Target, a Cro/CI family transcriptional regulator from Bacillota (possibly a single domain of it): MRKKKKSSFESSIHVYRAMARMTQQDLANRVGVSRQTIIQLERNKYNPSLLLAHDIANVFGVTIDDVFTFKETLNDDVEQEA

Starting antibody Fv: VH: QVQLQQSGAELMNPGASVKISCKSTGYSFGFQPNEWVKQRPGHGLEWMGEIAPKYGEANHNEKFKGKAIFTADASSNTAYMELSSLTSEDSAVYYCARPQVKKLEIEHYWGQGTLVTVSA VL: DVLMTQTPLSLPVSLGDQASISCRSSQTLEDDDGIDGLEWYLQKPGQSPKLLIYKVSDRASGVPDRVSGSGSGTDFTLKISRVEAEDLGVYYCFQAKRSPFTFGGGTKLEIK

This is the structural model for those sequences.
């Protein structure tokens, strides 16, 4: 009982943004965050709020699950610094 | 299946205007940009600009600002490009294009092209 | 404007050969997070262009493994490991990093 289950994700924001011809700053402006927040999201270094994840997906007209691919880690913690 | 259907070929007089349509079927029109590309005979491809229908924002290649106007009608899933003050330099095939990005489906759909011929 | 220079302009091959097409940009297409706007298209005679590669090296849906892209900075390459009849046509590189977005001049892949 010492193993932990912890959800993580990989973002596809960079793909969606590139196909939509948006800069990181363009996306940041549309969802009301800094460009640095978008950079960290694209590097999978930032855990967005549910509302931010929804707003990002809505920019592209898709769902959260389309932009973020979730997975479960069985053995190790993934450190997140919000 | 996503398809972009463009309006038919146009034969135009110099100085006239023409409006080309690009209707999306099989994919919800709305959030992704509609891009427009010019191809003159014997020439390559030239990006003219785009419109993001949800935001009403157009991004023009400066070369075509004042020549081309981009609009979109979400209720009919149709994007439009209007070319004004036509000259022989505007004789070309014009394509519309749209990305489709949904998980493992990475594609950039193109219309069949619209031939515009401006008589001398 | 970013000038995209393709070489060669024409590339005659035999079926089964490897083909290699170069694209050079007049300005770097890299930023702090890499290159995200370099694409390759194929246009067959009488048809619309079709996306093959995006983000330098990622294949679009339905593009076979024998088609690959690579490069960095200002130098980019498309390779086809074993040319098939369906690969024939004009290849264009495209940058969507710096407005106005620009195409290369094209490379015609044709049978010897």
């Amino acid at each position: 009982m010492r193993k932990k289950k912890k959800s993580s994700f990989e973002s596809s924001i960079h793909v969606y943004r590139a196909m939509a011809r948006m800069t990181q700053q363009d996306l940041a402006n549309r969802v009301g965050v800094s460009r640095q927040t978008i950079i960290q999201l694209e590097r999978n270094k930032y855990n967005p709020s549910l509302l931010l994840a929804h707003d990002i997906a809505n920019v592209f007209g898709v769902t959260i699950d389309d932009v973020f691919t979730f997975k479960e880690t069985l053995n190790d913690d993934v450190e997140q610094e919000a | 299946q996503v398809q972009l259907q463009q309006s038919g070929a146009e034969l135009m007089n110099p100085g006239a205007s023409v409006k080309i349509s690009c209707k999306s079927t099989g994919y919800s029109f709305g959030f992704q940009p509609n891009e427009w590309v010019k191809q003159r005979p014997g020439h390559g491809l030239e990006w003219m600009g785009e419109i993001a229908p949800k935001y009403g924002e157009a991004n023009h290649n400066e070369k075509f600002k004042g020549k081309a106007i981009f609009t979109a009608d979400a209720s009919s899933n149709t994007a439009y490009m209007e070319l004004s003050s036509l000259t022989s330099e505007d004789s070309a095939v014009y394509y519309c294009a749209r990305p489709q990005v949904k998980k493992l489906e990475i594609e950039h759909y193109w219309g069949q092209g619209t031939l515009v011929t401006v008589s001398a | 404007d970013v000038l995209m220079t393709q070489t060669p302009l024409s590339l005659p091959v035999s079926l089964g050969d490897q083909a290699s097409i170069s694209c050079r940009s007049s300005q770097t297409l890299e930023d702090d997070d890499g290159i995200d706007g370099l694409e390759w298209y194929l246009q067959k005679p009488g048809q619309s262009p079709k996306l093959l590669i995006y983000k330098v090296s990622d294949r679009a849906s339905g593009v076979p493994d024998r088609v690959s892209g690579s490069g960095s900075g200002t130098d980019f390459t498309l390779k086809i490991s074993r040319v098939e009849a369906e690969d024939l046509g004009v290849y264009y590189c495209f940058q969507a990093k710096r407005s106005p977005f620009t195409f290369g001049g094209g490379t015609k892949l044709e049978i010897k």

The site centred on the target's helical stretch from H14 to A20 and the loop residue R21 just after it, with R30, R43, V59, F60, D65 and D66 around it. In the starting design, CDR-H3 lay against V15, Y16 and M19, while acidic residues from both chains paired with the target's arginines. Binder residues are marked VH or VL and numbered sequentially along each chain, and unmarked residues are the target's. All structures and binding effects described here were computed, and none was measured.

Round 1 tested VH P99->L in CDR-H3, where the proline rested against M19. The predicted change in binding was an increase, and the variant became the parent. The leucine lay against R21 in a shifted pose. VH F31 reached N58, VH V101 reached A20, and the backbone of VH L104 hydrogen-bonded to Y16, while VH P33 left A20, VL Y54 left V15 and VL K55 left H14. Removing the proline's backbone constraint may have let the loop settle differently.

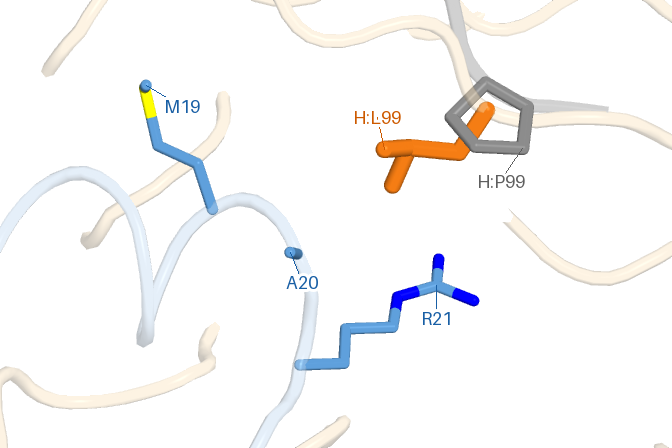
VH P99->L near M19, A20 and R21, with the old side chain in gray, the new one in orange and target residues in blue. In every panel, a dashed line is a polar contact in that particular model; a bond that most other predictions lack is treated as absent in the text.

Round 2 combined VH V101->P + VL D32->H. The valine, in CDR-H3, sat against Y16, M19 and A20, and the CDR-L1 aspartate only grazed Q24. Affinity was estimated to be far lower than the parent's, so both mutations were dropped. The variant could not be placed reliably on the target. A proline may have distorted the loop at a central contact, although the histidine could also have contributed.

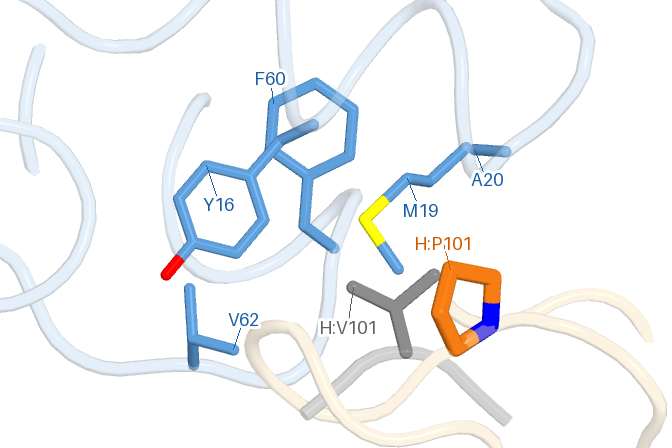
VH V101->P beside Y16, M19, A20, F60 and V62.

Round 3 tried VL D33->Y in CDR-L1. This aspartate had paired with R43 at the start, but by now only brushed R17 and Q24. As modelled, the mutation made the binder superior to the parent, and it was kept. The tyrosine lay against H14 and E42 and hydrogen-bonded to E42, while VL I35 lost H14 and VL Y54 lost M19. A ring with a hydroxyl donor probably suited this histidine and glutamate better than a short, little-used acid.

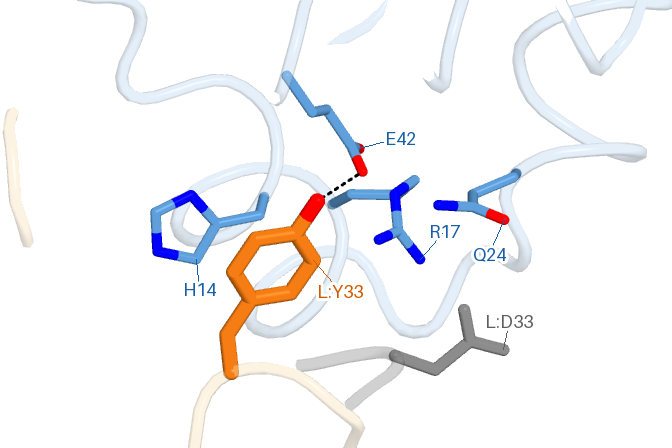
VL D33->Y with H14, R17, Q24 and E42.

Round 4 paired VH I106->S + VL F94->K. The CDR-H3 isoleucine was in contact with M19, and the CDR-L3 phenylalanine with R21. Predicted binding strength was far below the parent's, and the pair was discarded. The serine hardly reached M19, and the lysine put a positive charge next to R21. Lost nonpolar contact and charge repulsion were both plausible causes, which this round could not separate.

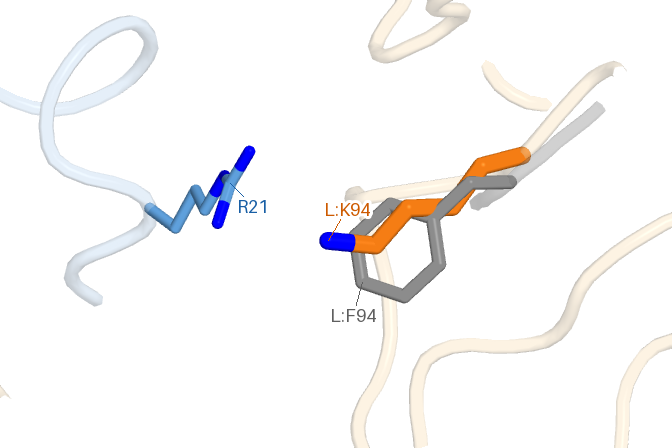
VL F94->K next to R21.

Round 5 introduced VL D31->Y + VL E39->M in CDR-L1. The aspartate made only glancing contact with A18, whereas the glutamate formed a salt bridge with R21. Under these mutations, computed affinity went down sharply, and the parent stayed. No dependable binding pose emerged. Methionine could not replace the charge that paired with R21, which made it the likelier cause, though the tyrosine was not tested alone.

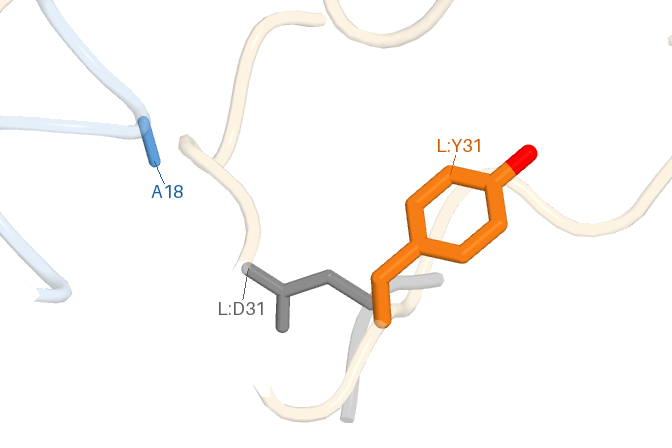
VL D31->Y near A18.

Round 6 made VH Y55->G + VH E57->L + VH I106->V. In CDR-H2, the tyrosine lay against R30 and the glutamate formed a salt bridge with it, while the isoleucine touched M19. For this variant, predicted affinity held about steady, and the parent was retained. Neither new CDR-H2 residue kept a lasting contact, but the valine still met M19, and VH L99 gained contact with R21. This suggested that the CDR-H2 contacts with R30 were dispensable and that a smaller branched side chain could serve at M19.

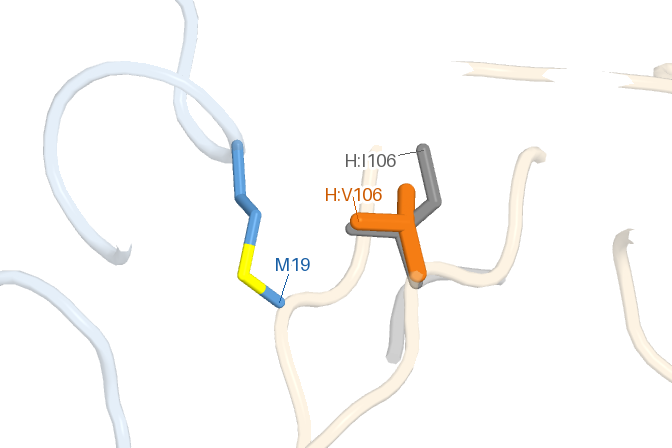
VH I106->V beside M19.

Round 7 took VH I106->S alone, again replacing the isoleucine that rested on M19. The predicted effect on binding was a large decrease, and the mutation was set aside. The complex had no reliable pose. The serine was thus enough to produce a loss like that of round 4, leaving the cost of VL F94->K unknown. Since valine had been tolerated, M19 probably needed a nonpolar partner here.

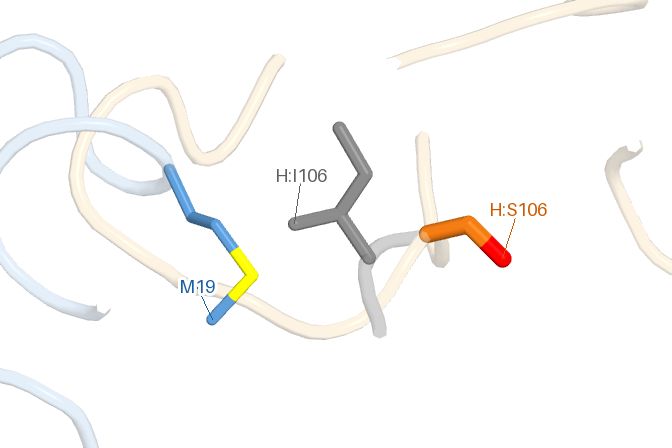
VH I106->S beside M19.

Round 8 combined VH Y55->R + VH E57->D + VH K103->Y. The first two original residues engaged R30, and the CDR-H3 lysine lay against D66. The variant's affinity was estimated to be lower than the parent's, and it was not carried forward. The arginine still touched R30, the aspartate held no contact, and the new tyrosine stayed against D66. Placing an arginine by R30 or removing a positive charge near D66 could each have hurt. The lost salt bridge was a weaker suspect, given round 6.

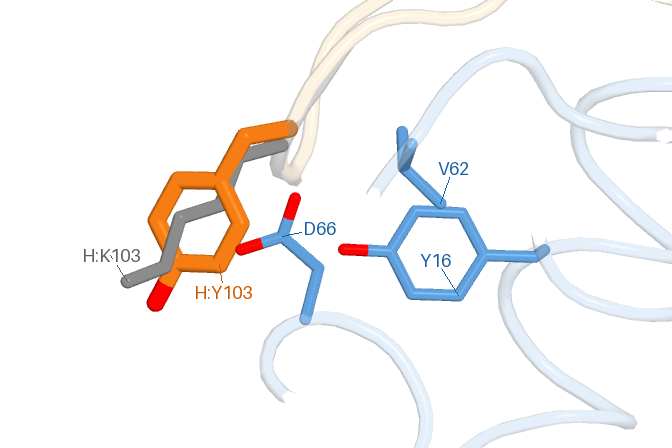
VH K103->Y with Y16, V62 and D66.

Round 9 tested VH F31->L + VH I106->Y + VL E39->Y. The CDR-H1 phenylalanine touched N58 and hydrogen-bonded to R30 through its backbone, the isoleucine met M19, and the glutamate paired with R21. The calculations left this binder far inferior to the parent, and all three mutations were dropped. Its placement on the target was uncertain. Losing the acid at R21 or crowding M19 with a ring might explain this, but no single mutation could be blamed.

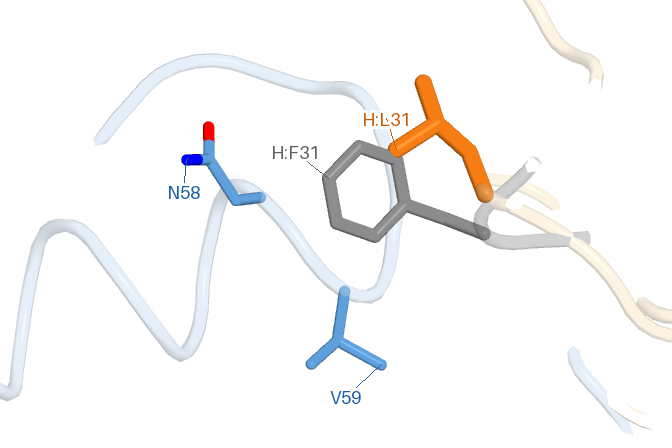
VH F31->L near N58 and V59.

Round 10 made VL E39->D alone, shortening the salt-bridge partner of R21 while keeping its charge. Modelled binding strength was much lower than the parent's, so the glutamate stayed. No trustworthy pose was found. Charge alone was apparently insufficient, and the glutamate's extra methylene was probably needed to position the carboxylate. That reading also fitted the methionine and tyrosine variants, which had no carboxylate there.

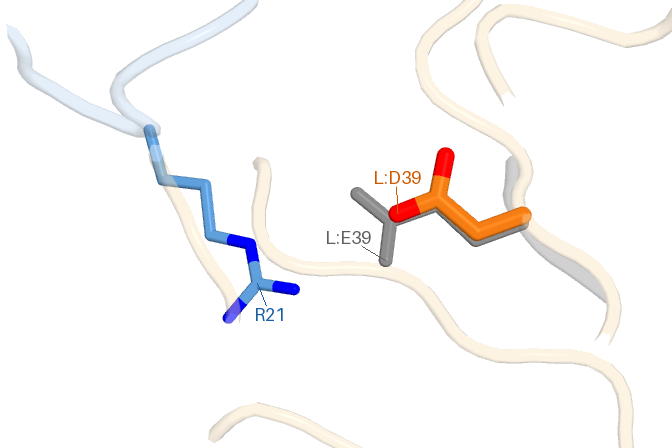
VL E39->D next to R21.

Round 11 tried VH K102->S in CDR-H3, where the lysine only skimmed Y16, M19 and V62. Under this mutation, expected affinity fell steeply, and the parent was unchanged. The variant had no well-defined pose. Such light contacts did not explain the loss, though the lysine may have supported the loop's shape or offset nearby negative charge.

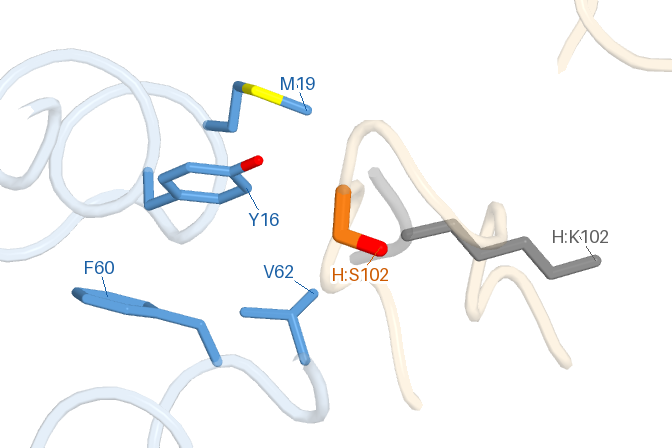
VH K102->S among Y16, M19, F60 and V62.

Round 12 paired VH V101->F + VH L104->F in CDR-H3. The valine lay against Y16, M19 and A20, and the leucine contributed a backbone hydrogen bond to Y16. For this variant, predicted affinity improved, and it became the parent. VH F101 covered M19, A20 and F60, while VH F104 kept the hydrogen bond and added side-chain contact with S12, V15 and Y16. The rings probably buried more of this largely nonpolar face, although their separate shares were unknown.

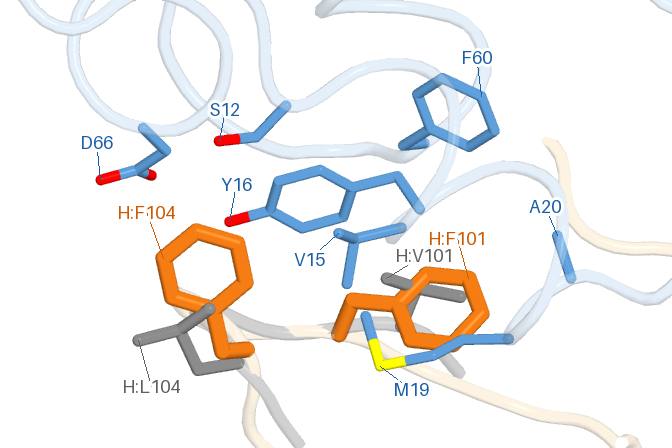
VH V101->F + VH L104->F with S12, V15, Y16, M19, A20, F60 and D66.

Round 13 tested VH E57->K, reversing the charge of the CDR-H2 residue paired with R30. The computed change in binding was negligible, and the parent was retained. The lysine made no persistent contact with the target. As in round 6, the salt bridge seemed to be worth little, perhaps because water competed for it at the edge of the site.

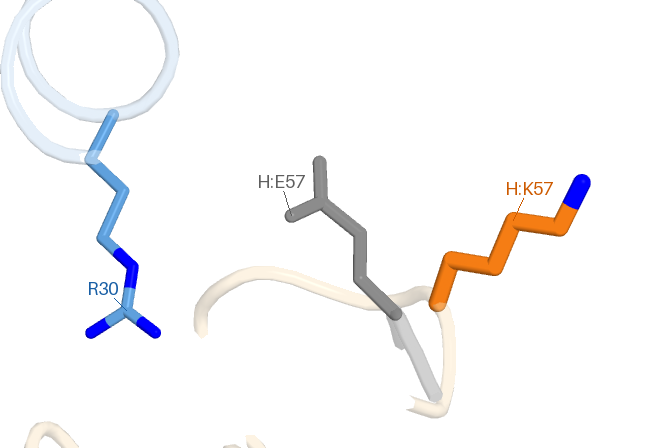
VH E57->K near R30.

Round 14 combined VH E57->K + VH Q100->K + VL A96->G. The glutamate paired with R30, the CDR-H3 glutamine had no regular contact, and the CDR-L3 alanine touched R21. Affinity was estimated to be higher than the parent's, and all three mutations were carried forward. Neither lysine engaged the target steadily, the glycine only grazed R21, and VL K55 gained contact with M19. These contacts did not clearly explain the gain. Because VH E57->K had been neutral alone, it probably depended on one or both of the other mutations.

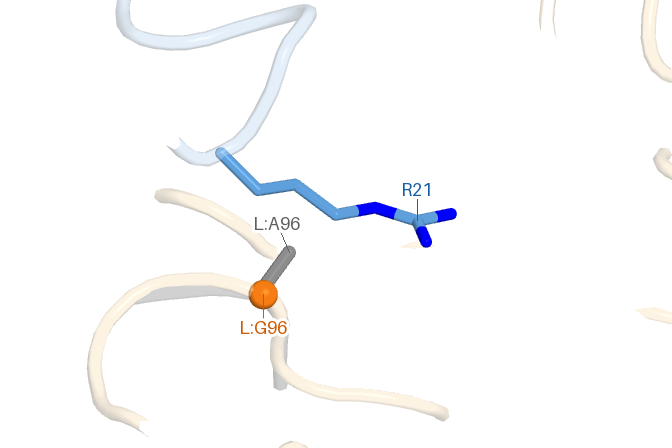
VL A96->G next to R21.

Round 15 made VH P33->I + VH F101->L. The CDR-H1 proline lightly touched R30, and the phenylalanine covered M19, A20 and F60. By prediction, the binder was far inferior to the parent, and the pair was rejected. The pose shifted, bringing the isoleucine onto A18 and M19, the leucine onto A18 and VH L99 onto R21, while VH Q32 lost its hydrogen bond to the backbone of V59. Either losing the ring or reshaping CDR-H1 could have displaced the binder. An aliphatic residue at VH 101 was not ruled out, since valine had served there earlier.

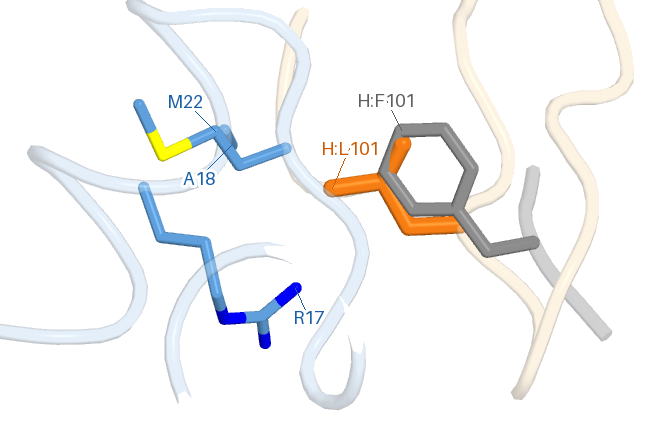
VH F101->L with R17, A18 and M22.

The best design was the round 14 variant, carrying VH E57->K + VH P99->L + VH Q100->K + VH V101->F + VH L104->F + VL D33->Y + VL A96->G. It was predicted to bind far better than the starting design, and its interface was modelled with confidence.

Final sequence: VH: QVQLQQSGAELMNPGASVKISCKSTGYSFGFQPNEWVKQRPGHGLEWMGEIAPKYGKANHNEKFKGKAIFTADASSNTAYMELSSLTSEDSAVYYCARLKFKKFEIEHYWGQGTLVTVSA VL: DVLMTQTPLSLPVSLGDQASISCRSSQTLEDDYGIDGLEWYLQKPGQSPKLLIYKVSDRASGVPDRVSGSGSGTDFTLKISRVEAEDLGVYYCFQGKRSPFTFGGGTKLEIK

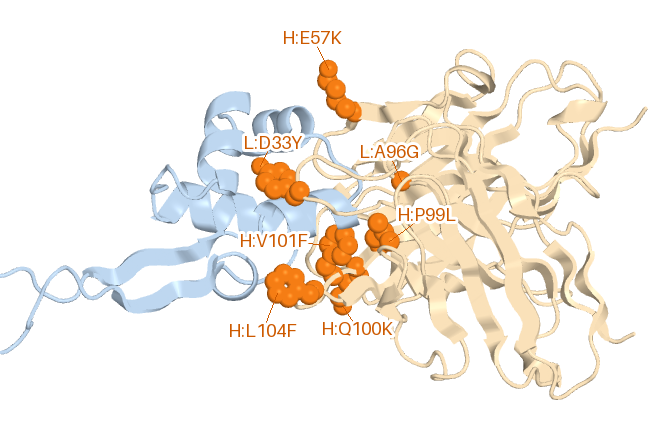
The final complex, with the target in pale blue, the binder in pale orange and side chains that differ from the start as orange spheres.

For this target, the predictions favored a close fit around R21 and nonpolar cover over the helix before it. R21 took salt bridges from VL E39 and VH E35, a hydrogen bond from VL Y41, and aromatic contact from VL F94 and VL F101. The helix face and neighboring F60 favored phenylalanines at VH 101 and VH 104 together, with isoleucine or possibly valine at VH 106 against M19. H14 and E42 suited a tyrosine at VL 33, and leucine was preferred to proline at VH 99. The salt bridge from VH 57 to R30 appeared optional. The predictions argued most directly against shortening VL E39 or putting serine at VH 102 or VH 106. With less certainty, because they were tested only in combination, they also disfavored proline at VH 101, a positive charge beside R21, and replacing VH P33 or VH K103.